# Notebook: a nanobody against a DUF4325 domain-containing protein

The target is a DUF4325 domain-containing protein from Alphaproteobacteria; the chain used here may be one domain of it. The binder is a nanobody of 116 residues. Every structure and every binding outcome below is computed, and none has been measured. Each variant is compared with the reference, meaning the best design so far. Residues are numbered sequentially along each chain, not by an antibody scheme.

Target sequence: MDAVVNIAKDFSEFPFGRYESHGPFNGARFRNEKLLPLLLNGQSVLVDLSDARGLAASFLEEAFGGLVREGLSVEELRRLLKVVSNTDSSLVSEVWFYIEDAAKAVIH

Starting nanobody: QVQLVESGGGLVQPGGRLRLSCAASGFGGLLGLVQWYRQSPGTERELVAAIYWREGVTDYGDSVKGRFTISRDNAKTTVYLEMNSLKPEDTATYYCSARKLGVEYWGRGTQVTVSS

Structure prediction before any mutation:
Amino acid sequence: MDAVVNIAKDFSEFPFGRYESHGPFNGARFRNEKLLPLLLNGQSVLVDLSDARGLAASFLEEAFGGLVREGLSVEELRRLLKVVSNTDSSLVSEVWFYIEDAAKAVIH
Amino acid sequence: QVQLVESGGGLVQPGGRLRLSCAASGFGGLLGLVQWYRQSPGTERELVAAIYWREGVTDYGDSVKGRFTISRDNAKTTVYLEMNSLKPEDTATYYCSARKLGVEYWGRGTQVTVSS
């Protein structure tokens, strides 16, 4: 069954940036602490984006595009990762765009 | 203790074959994307091949496609780079790399020299 990760409840209501230099609740930290330990063990994860404020491109690209850079193929992510938002469904499409775009860059 | 150890380099004639190994340890089930890079003196490091550990999906740089094959042995936690039809321009130090929770690790490299 899916492990549920709610960004607002389990990480921060105001996530920001890519790296520690941008702040403590950044995309790399979210990826490393909340997503990679589950996904790299083959655990299905549902990420709920609802209620988090200001989910900027930099945060989402690092958190989710960074999964590909960490070794989760797009095919594996399509099986294991679900993303939902009650507040802005366009963010779900944006996340998958970053995942697919990151995969194009693995060799190049 | 995270470690990547390359081996298998050497001196070979043009058209020859070598197989490099990258033994990984300390990743604790978090081994994901493993990449081979190479670098010649005076050049930037070039990504030559990659393998997604869990799915076994592979990809290659244009300069080595059709000549190099990347593969894995799950039991030994080892990635291989089989290099065929070697050319003098393949001469370089070859490194493997992988990430664990956002930290990028590199081996020390193994030298491949292709010369008549």
């Amino acid at each position: 069954m899916d492990a549920v990760v709610n960004i607002a409840k389990d990480f921060s209501e105001f996530p920001f940036g890519r790296y520690e230099s941008h702040g403590p609740f950044n995309g790399a930290r979210f990826r490393n602490e909340k997503l990679l330990p589950l996904l790299l063990n083959g655990q299905s994860v549902l990420v709920d984006l609802s209620d988090a404020r200001g989910l900027a491109a930099s945060f989402l690209e690092e958190a989710f595009g960074g999964l590909v850079r960490e070794g989760l193929s797009v095919e594996e992510l399509r099986r294991l990762l679900k993303v939902v938002s009650n507040t802005d469904s366009s963010l779900v499409s944006e996340v998958w765009f970053y995942i697919e775009d990151a995969a194009k860059a693995v060799i190049h | 203790q995270v470690q990547l150890v390359e081996s298998g380099g050497g001196l070979v004639q043009p058209g020859g074959r070598l197989r490099l190994s990258c033994a990984a340890s300390g990743f604790g089930g978090l081994l994901g994307l493993v990449q081979w890079y190479r670098q010649s003196p005076g050049t930037e490091r070039e990504l030559v091949a990659a393998i997604y550990w869990r799915e076994g999906v592979t990809d290659y740089g244009d300069s080595v496609k059709g000549r190099f094959t990347i593969s894995r042995d799950n039991a030994k936690t080892t990635v291989y780079l089989e290099m065929n039809s070697l050319k003098p321009e393949d001469t370089a130090t070859y490194y493997c790399s992988a990430r664990k929770l956002g930290v990028e690790y590199w081996g020390r490299g193994t030298q491949v020299t292709v010369s008549s």

In the starting model, all three CDR loops meet the target. From CDR1, L30 lies against target L40, L33 against target V106, and Q35 hydrogen-bonds to the backbone of V106. Framework L47 joins A50 and D59 of CDR2 around target I107. Also in CDR2, Y52 covers the target loop G71, L72 and S73, R54 pairs with target E76 beside L40, and E55 pairs with target R79 despite sitting near the acidic E75 and E76. In CDR3, R99 pairs with target E70, while L101 and G102 make backbone hydrogen bonds to target N32 and E70. The site is thus a mix of greasy patches and charged residues.

## 1. R99W

This mutation is in CDR3. In the reference, R99 rests on target E70 and forms a salt bridge with it.

R99W is a predicted gain for binding, and it becomes the reference. W99 gives up the salt bridge and lies on target R69 instead, and L33 now reaches R69 too, while L30 loses its packing on L40. A likely reason is that a broad aromatic ring suits the long R69 side chain better than a second positive charge does.

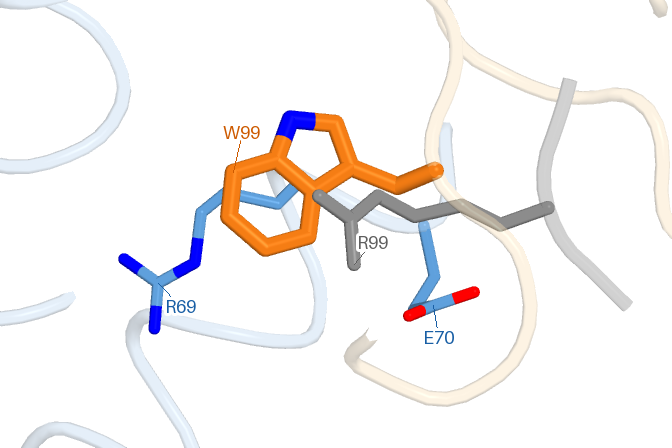
Close-up of R99W, with the old side chain in gray, the new one in orange and target residues R69 and E70 in blue. These views use one predicted model apiece and draw its polar contacts as dashes; the discussion ignores those that don't recur across predictions.

## 2. Y52F

Y52, in CDR2, lies over target G71, L72 and S73. The mutation removes only its hydroxyl group.

Assessed by computation, Y52F underperforms the reference, which stays as it was. The model does not place F52 reliably, so its contacts cannot be read. The lost hydroxyl is the only chemical difference, and so the likely cause.

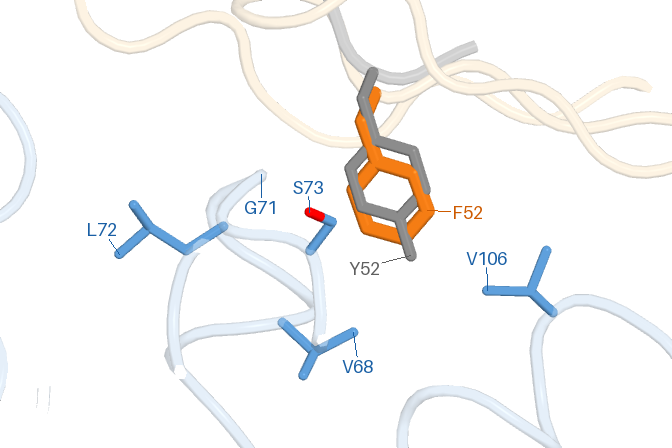
Close-up of Y52F with target residues V68, G71, L72, S73 and V106.

## 3. R54K

R54 of CDR2 does several jobs in the reference: it packs on target L40, hydrogen-bonds to the backbone of G71 and forms a salt bridge with E76. Lysine keeps the positive charge.

Annotation: R54K, probably a much worse binder by prediction. It is not carried forward. K54 has no dependable position in the model. Lysine lacks arginine's wide, flat end group, so charge alone is probably not enough here.

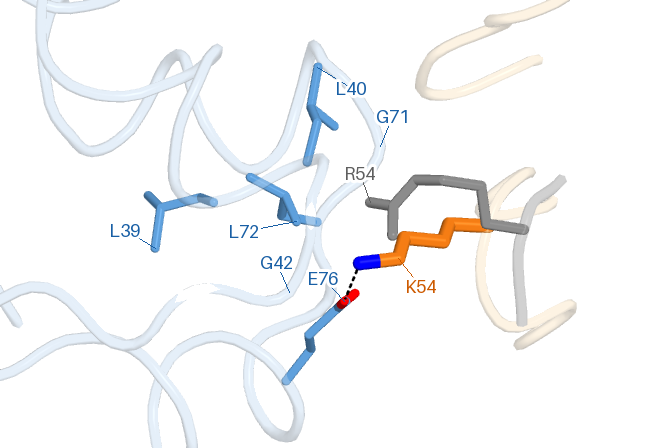
Close-up of R54K with target residues L39, L40, G42, G71, L72 and E76.

## 4. G32T

G32 sits in CDR1, just grazing target E70 and G71. Threonine adds a branched side chain.

For G32T, predicted binding to the target is far lower, and the reference is kept. The new residue's placement is uncertain. The added bulk, at a spot already close to the target, is a plausible cause.

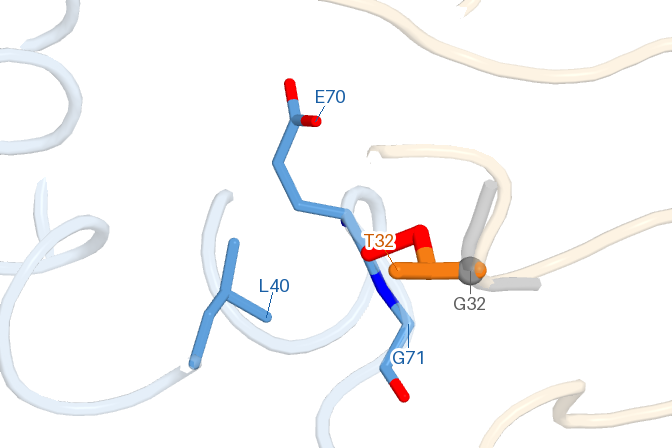
Close-up of G32T with target residues L40, E70 and G71.

## 5. V57I + E104R

Two mutations come together. V57 is in CDR2 and E104 in CDR3, and neither has a steady contact with the target in the reference.

The V57I + E104R variant was built from the reference. Toward the target, it is predicted to be much the stronger binder, and it becomes the new reference. I57 only grazes target S73 and R104 still touches nothing steadily, though Y52 now also packs on target V106. These contacts don't explain so large a gain, and the pair can't be split into separate credits.

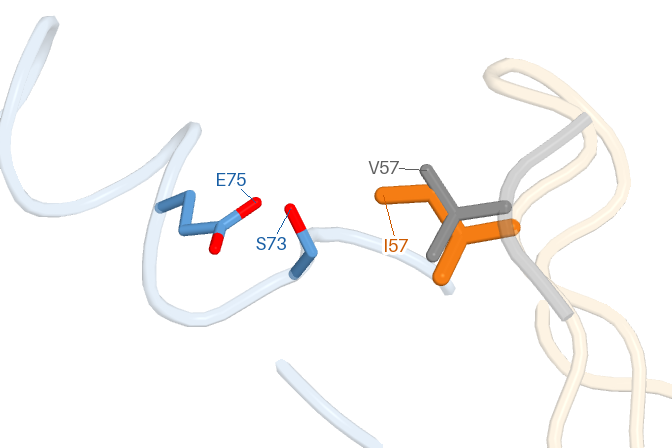
Close-up of V57I with target residues S73 and E75.

## 6. W99R

This mutation puts arginine back at CDR3 position 99, where W99 lies on target R69.

W99R is a large predicted loss for binding, so W99 stays. R99 still packs on target R69, but now as one positive charge against another, a likely penalty. L30 regains L40 and R54 gains a hydrogen bond to the L40 backbone, while L33 loses R69 and E55 loses its hydrogen bond to S73.

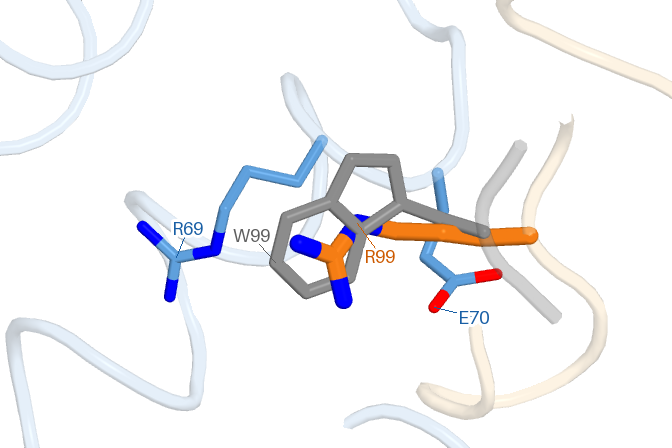
Close-up of W99R with target residues R69 and E70.

## 7. Y52F

The same mutation as in variant 2 is now made in the newer reference, where Y52 packs on target V68, G71, L72, S73 and V106.

Assessed again by computation, Y52F falls far short of the reference and is dropped. F52 keeps all five contacts, and L47 and A50 even gain packing on V106 and I107. The missing hydroxyl is again the likely cause, though the contacts don't show what it does.

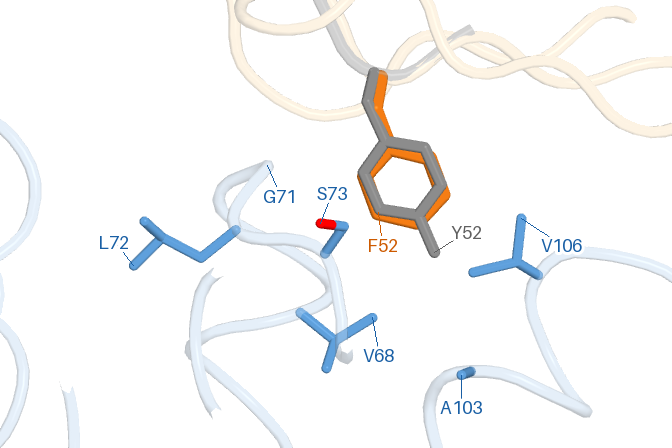
Close-up of Y52F in the newer reference, with target residues V68, G71, L72, S73, A103 and V106.

## 8. Y52H + R54S

Both mutations are in CDR2. Y52 covers the same five target residues, and R54 packs on target L40 and pairs with E76.

Annotation: Y52H + R54S, probably a much worse binder by prediction. The reference stands. Neither new side chain is placed reliably. Serine is too short and uncharged to replace arginine's salt bridge, which likely contributes, but the share of each mutation is unknown.

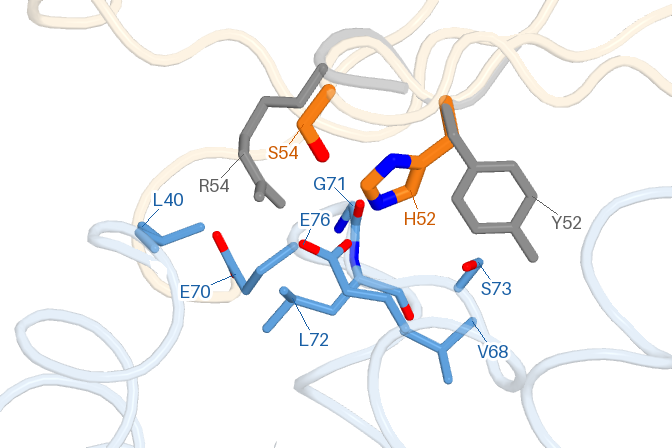
Y52H + R54S laid onto the earlier design's pose, with target residues L40, V68, E70, G71, L72, S73 and E76.

## 9. A50R

A50, in CDR2, is small and lightly touches target V106 and I107.

For A50R, predicted binding is far lower, and the mutation is not kept. R50 does gain a hydrogen bond to the backbone of target A103, but Y52 loses its packing on V106. A long, charged side chain probably fits poorly in this greasy area, and one new hydrogen bond does not make up for it.

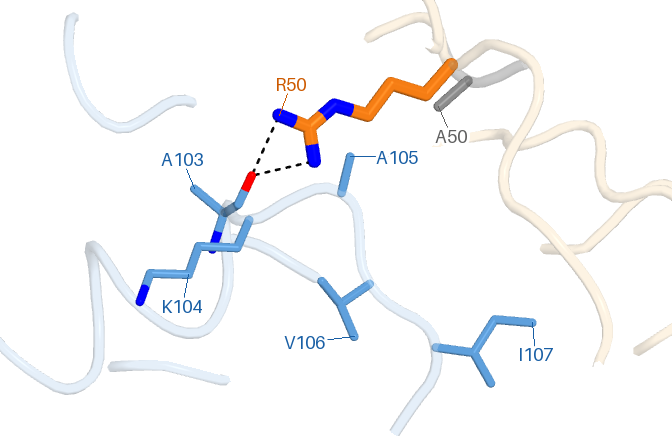
Close-up of A50R with target residues A103, K104, A105, V106 and I107.

## 10. L30I

L30 of CDR1 makes only light contact with target L40 and E70. Isoleucine is equally greasy but branches differently.

The L30I variant was built from the reference. Toward the target, it is predicted to be the weaker binder, and L30 stays. I30 has no steady contact, so the change of shape may cost the little touch that leucine had.

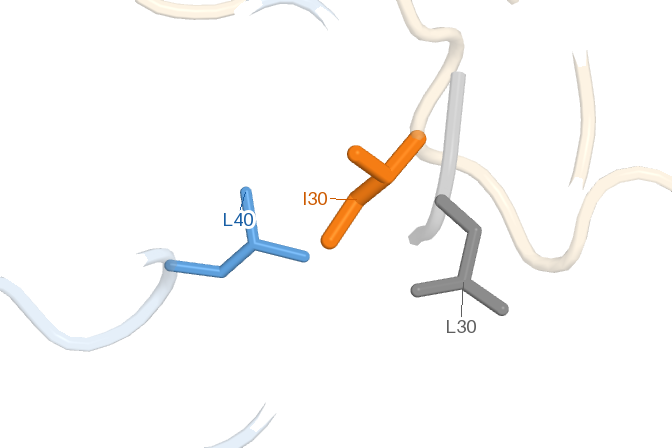
Close-up of L30I with target residue L40.

## 11. Y52F + E55D

Y52 packs on its five target residues. Its CDR2 neighbor E55 hydrogen-bonds to target S73, packs on E76 and pairs with R79, despite the like charge of E76.

Y52F + E55D is a large predicted loss for binding, and the reference is unchanged. F52 keeps its packing and D55 keeps the S73 hydrogen bond, but D55 loses the R79 salt bridge and the packing on E76, as expected of a shorter side chain. Y52F alone already does badly, so the effect of E55D remains open.

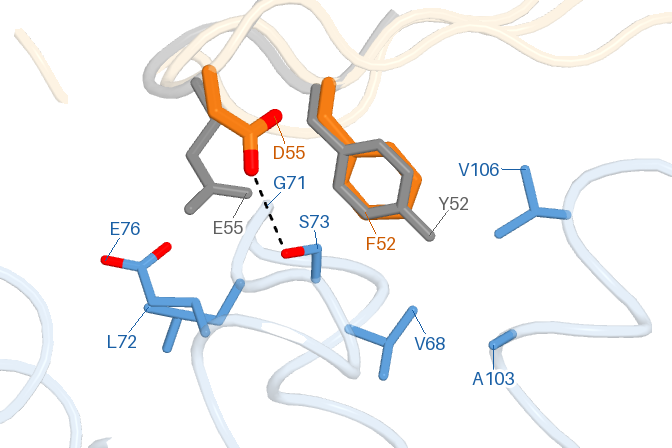
Close-up of Y52F + E55D with target residues V68, G71, L72, S73, E76, A103 and V106.

## 12. L30I + L101R

L30 lightly touches target L40 and E70. L101, in CDR3, packs on target N32 and makes a backbone hydrogen bond to E70.

Assessed by computation, L30I + L101R underperforms the reference by a wide margin and is set aside. Neither new residue has a trustworthy position. L30I alone is a milder loss, so L101R probably adds harm, perhaps by putting a charge where a greasy side chain sat.

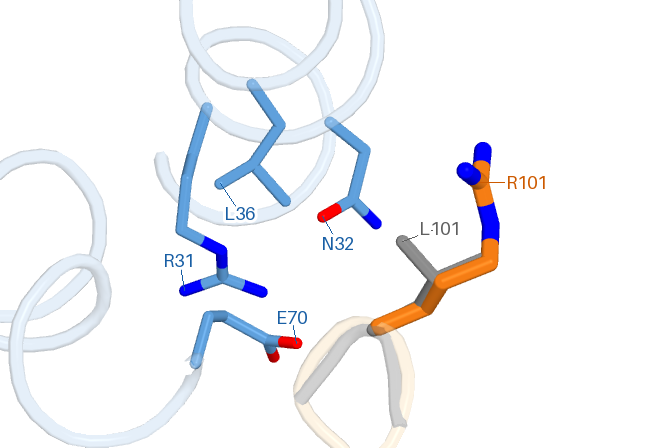
Close-up of L101R with target residues R31, N32, L36 and E70.

## 13. L30N + L101S

The same two positions change, from the same starting contacts, this time to small polar residues.

Annotation: L30N + L101S, probably a much worse binder by prediction. The reference holds. The model settles on no clear position for either residue. Both mutations swap greasy surface for polar, a likely cost, but this variant can't say which matters more.

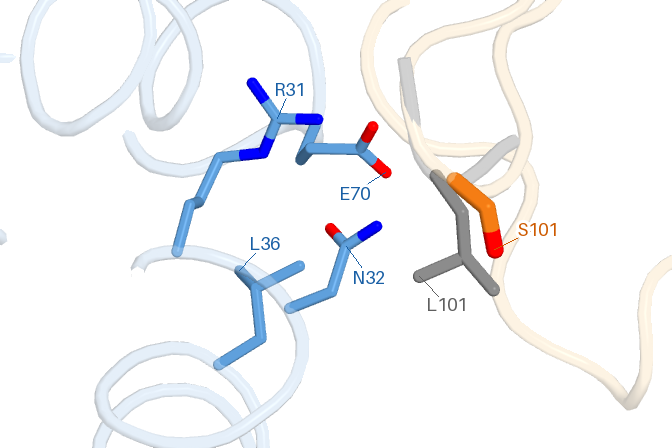
Close-up of L101S with target residues R31, N32, L36 and E70.

## 14. L101I + G102P

Both residues are in CDR3. L101 packs on target N32, and both L101 and G102 make backbone hydrogen bonds to E70.

For L101I + G102P, predicted binding is far lower, and neither mutation is kept. Both new residues are poorly placed. Proline's rigid ring may disturb the backbone here, but L101I could also contribute.

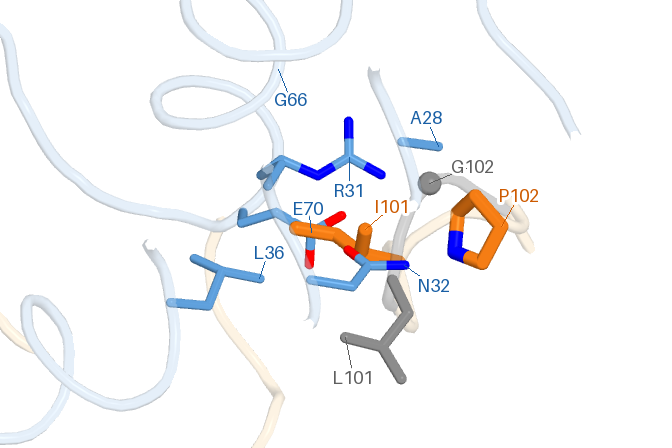
L101I + G102P laid onto the earlier design's pose, with target residues A28, R31, N32, L36, G66 and E70.

## 15. L30N

Here L30, with its light contact to target L40 and E70, changes alone.

The L30N variant was built from the reference. Toward the target, it is predicted to be much the weaker binder, and L30 stays. N30 keeps the same light touches, and R54 gains a hydrogen bond to the backbone of L40. A polar side chain beside greasy L40 is a plausible drawback.

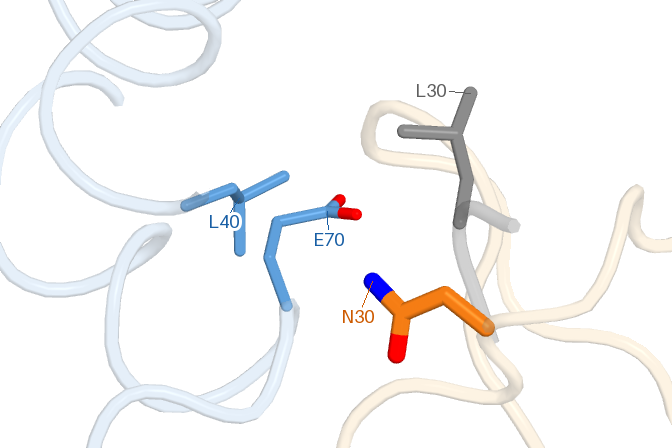
Close-up of L30N with target residues L40 and E70.

## 16. G29N

G29, in CDR1, has no steady contact with the target in the reference.

G29N is a predicted gain for binding and becomes the reference. N29 also touches nothing steadily. Elsewhere, R54 trades its salt bridge with target E76 for a hydrogen bond to the backbone of E70. Whether that shift drives the gain is unclear.

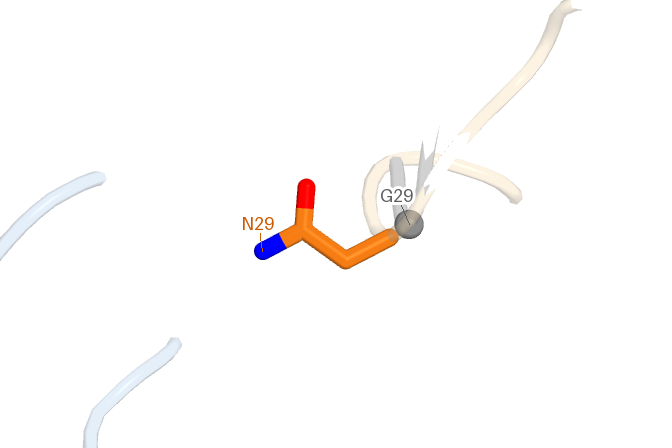
Close-up of G29N, where no target residue is close enough to be drawn.

## The best design

The overall best is the variant carrying G29N, V57I, R99W and E104R, predicted to bind far better than the starting design.

Final nanobody: QVQLVESGGGLVQPGGRLRLSCAASGFGNLLGLVQWYRQSPGTERELVAAIYWREGITDYGDSVKGRFTISRDNAKTTVYLEMNSLKPEDTATYYCSAWKLGVRYWGRGTQVTVSS

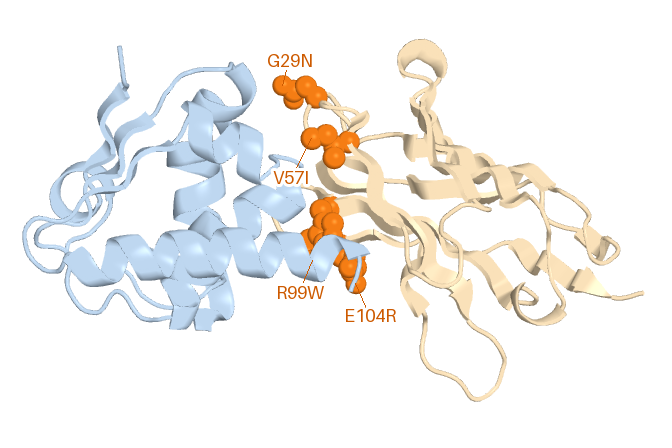
The whole final complex, with the target in pale blue, the binder in pale orange and the side chains that differ from the start as orange spheres.

## What this target wants from a binder

The predictions favor an aromatic residue at 99, lying on target R69; arginine there does worse in both comparisons. They favor tyrosine at 52, over the target loop from G71 to S73 and near V68 and V106. Phenylalanine loses each time, even with its packing intact, so shape alone is not enough.

Position 54 favors arginine, beside target L40. Lysine fails alone, and serine fails alongside Y52H. Position 30 favors leucine over isoleucine or asparagine, though its contacts are slight. L101 and G102 look worth keeping for their contacts with target N32 and E70, but they were only changed in combinations, so that advice is tentative. The same goes for E55.

Small residues are favored at 32 and 50, where threonine and arginine respectively do badly. L47, close to target V106, I107 and H108, was never varied, nor were L33, Q35 and D59.

Finally, G29N and the pair V57I + E104R are predicted to help without firm contacts of their own. Positions at the edge of the interface therefore deserve testing, even when the model can't say why they matter.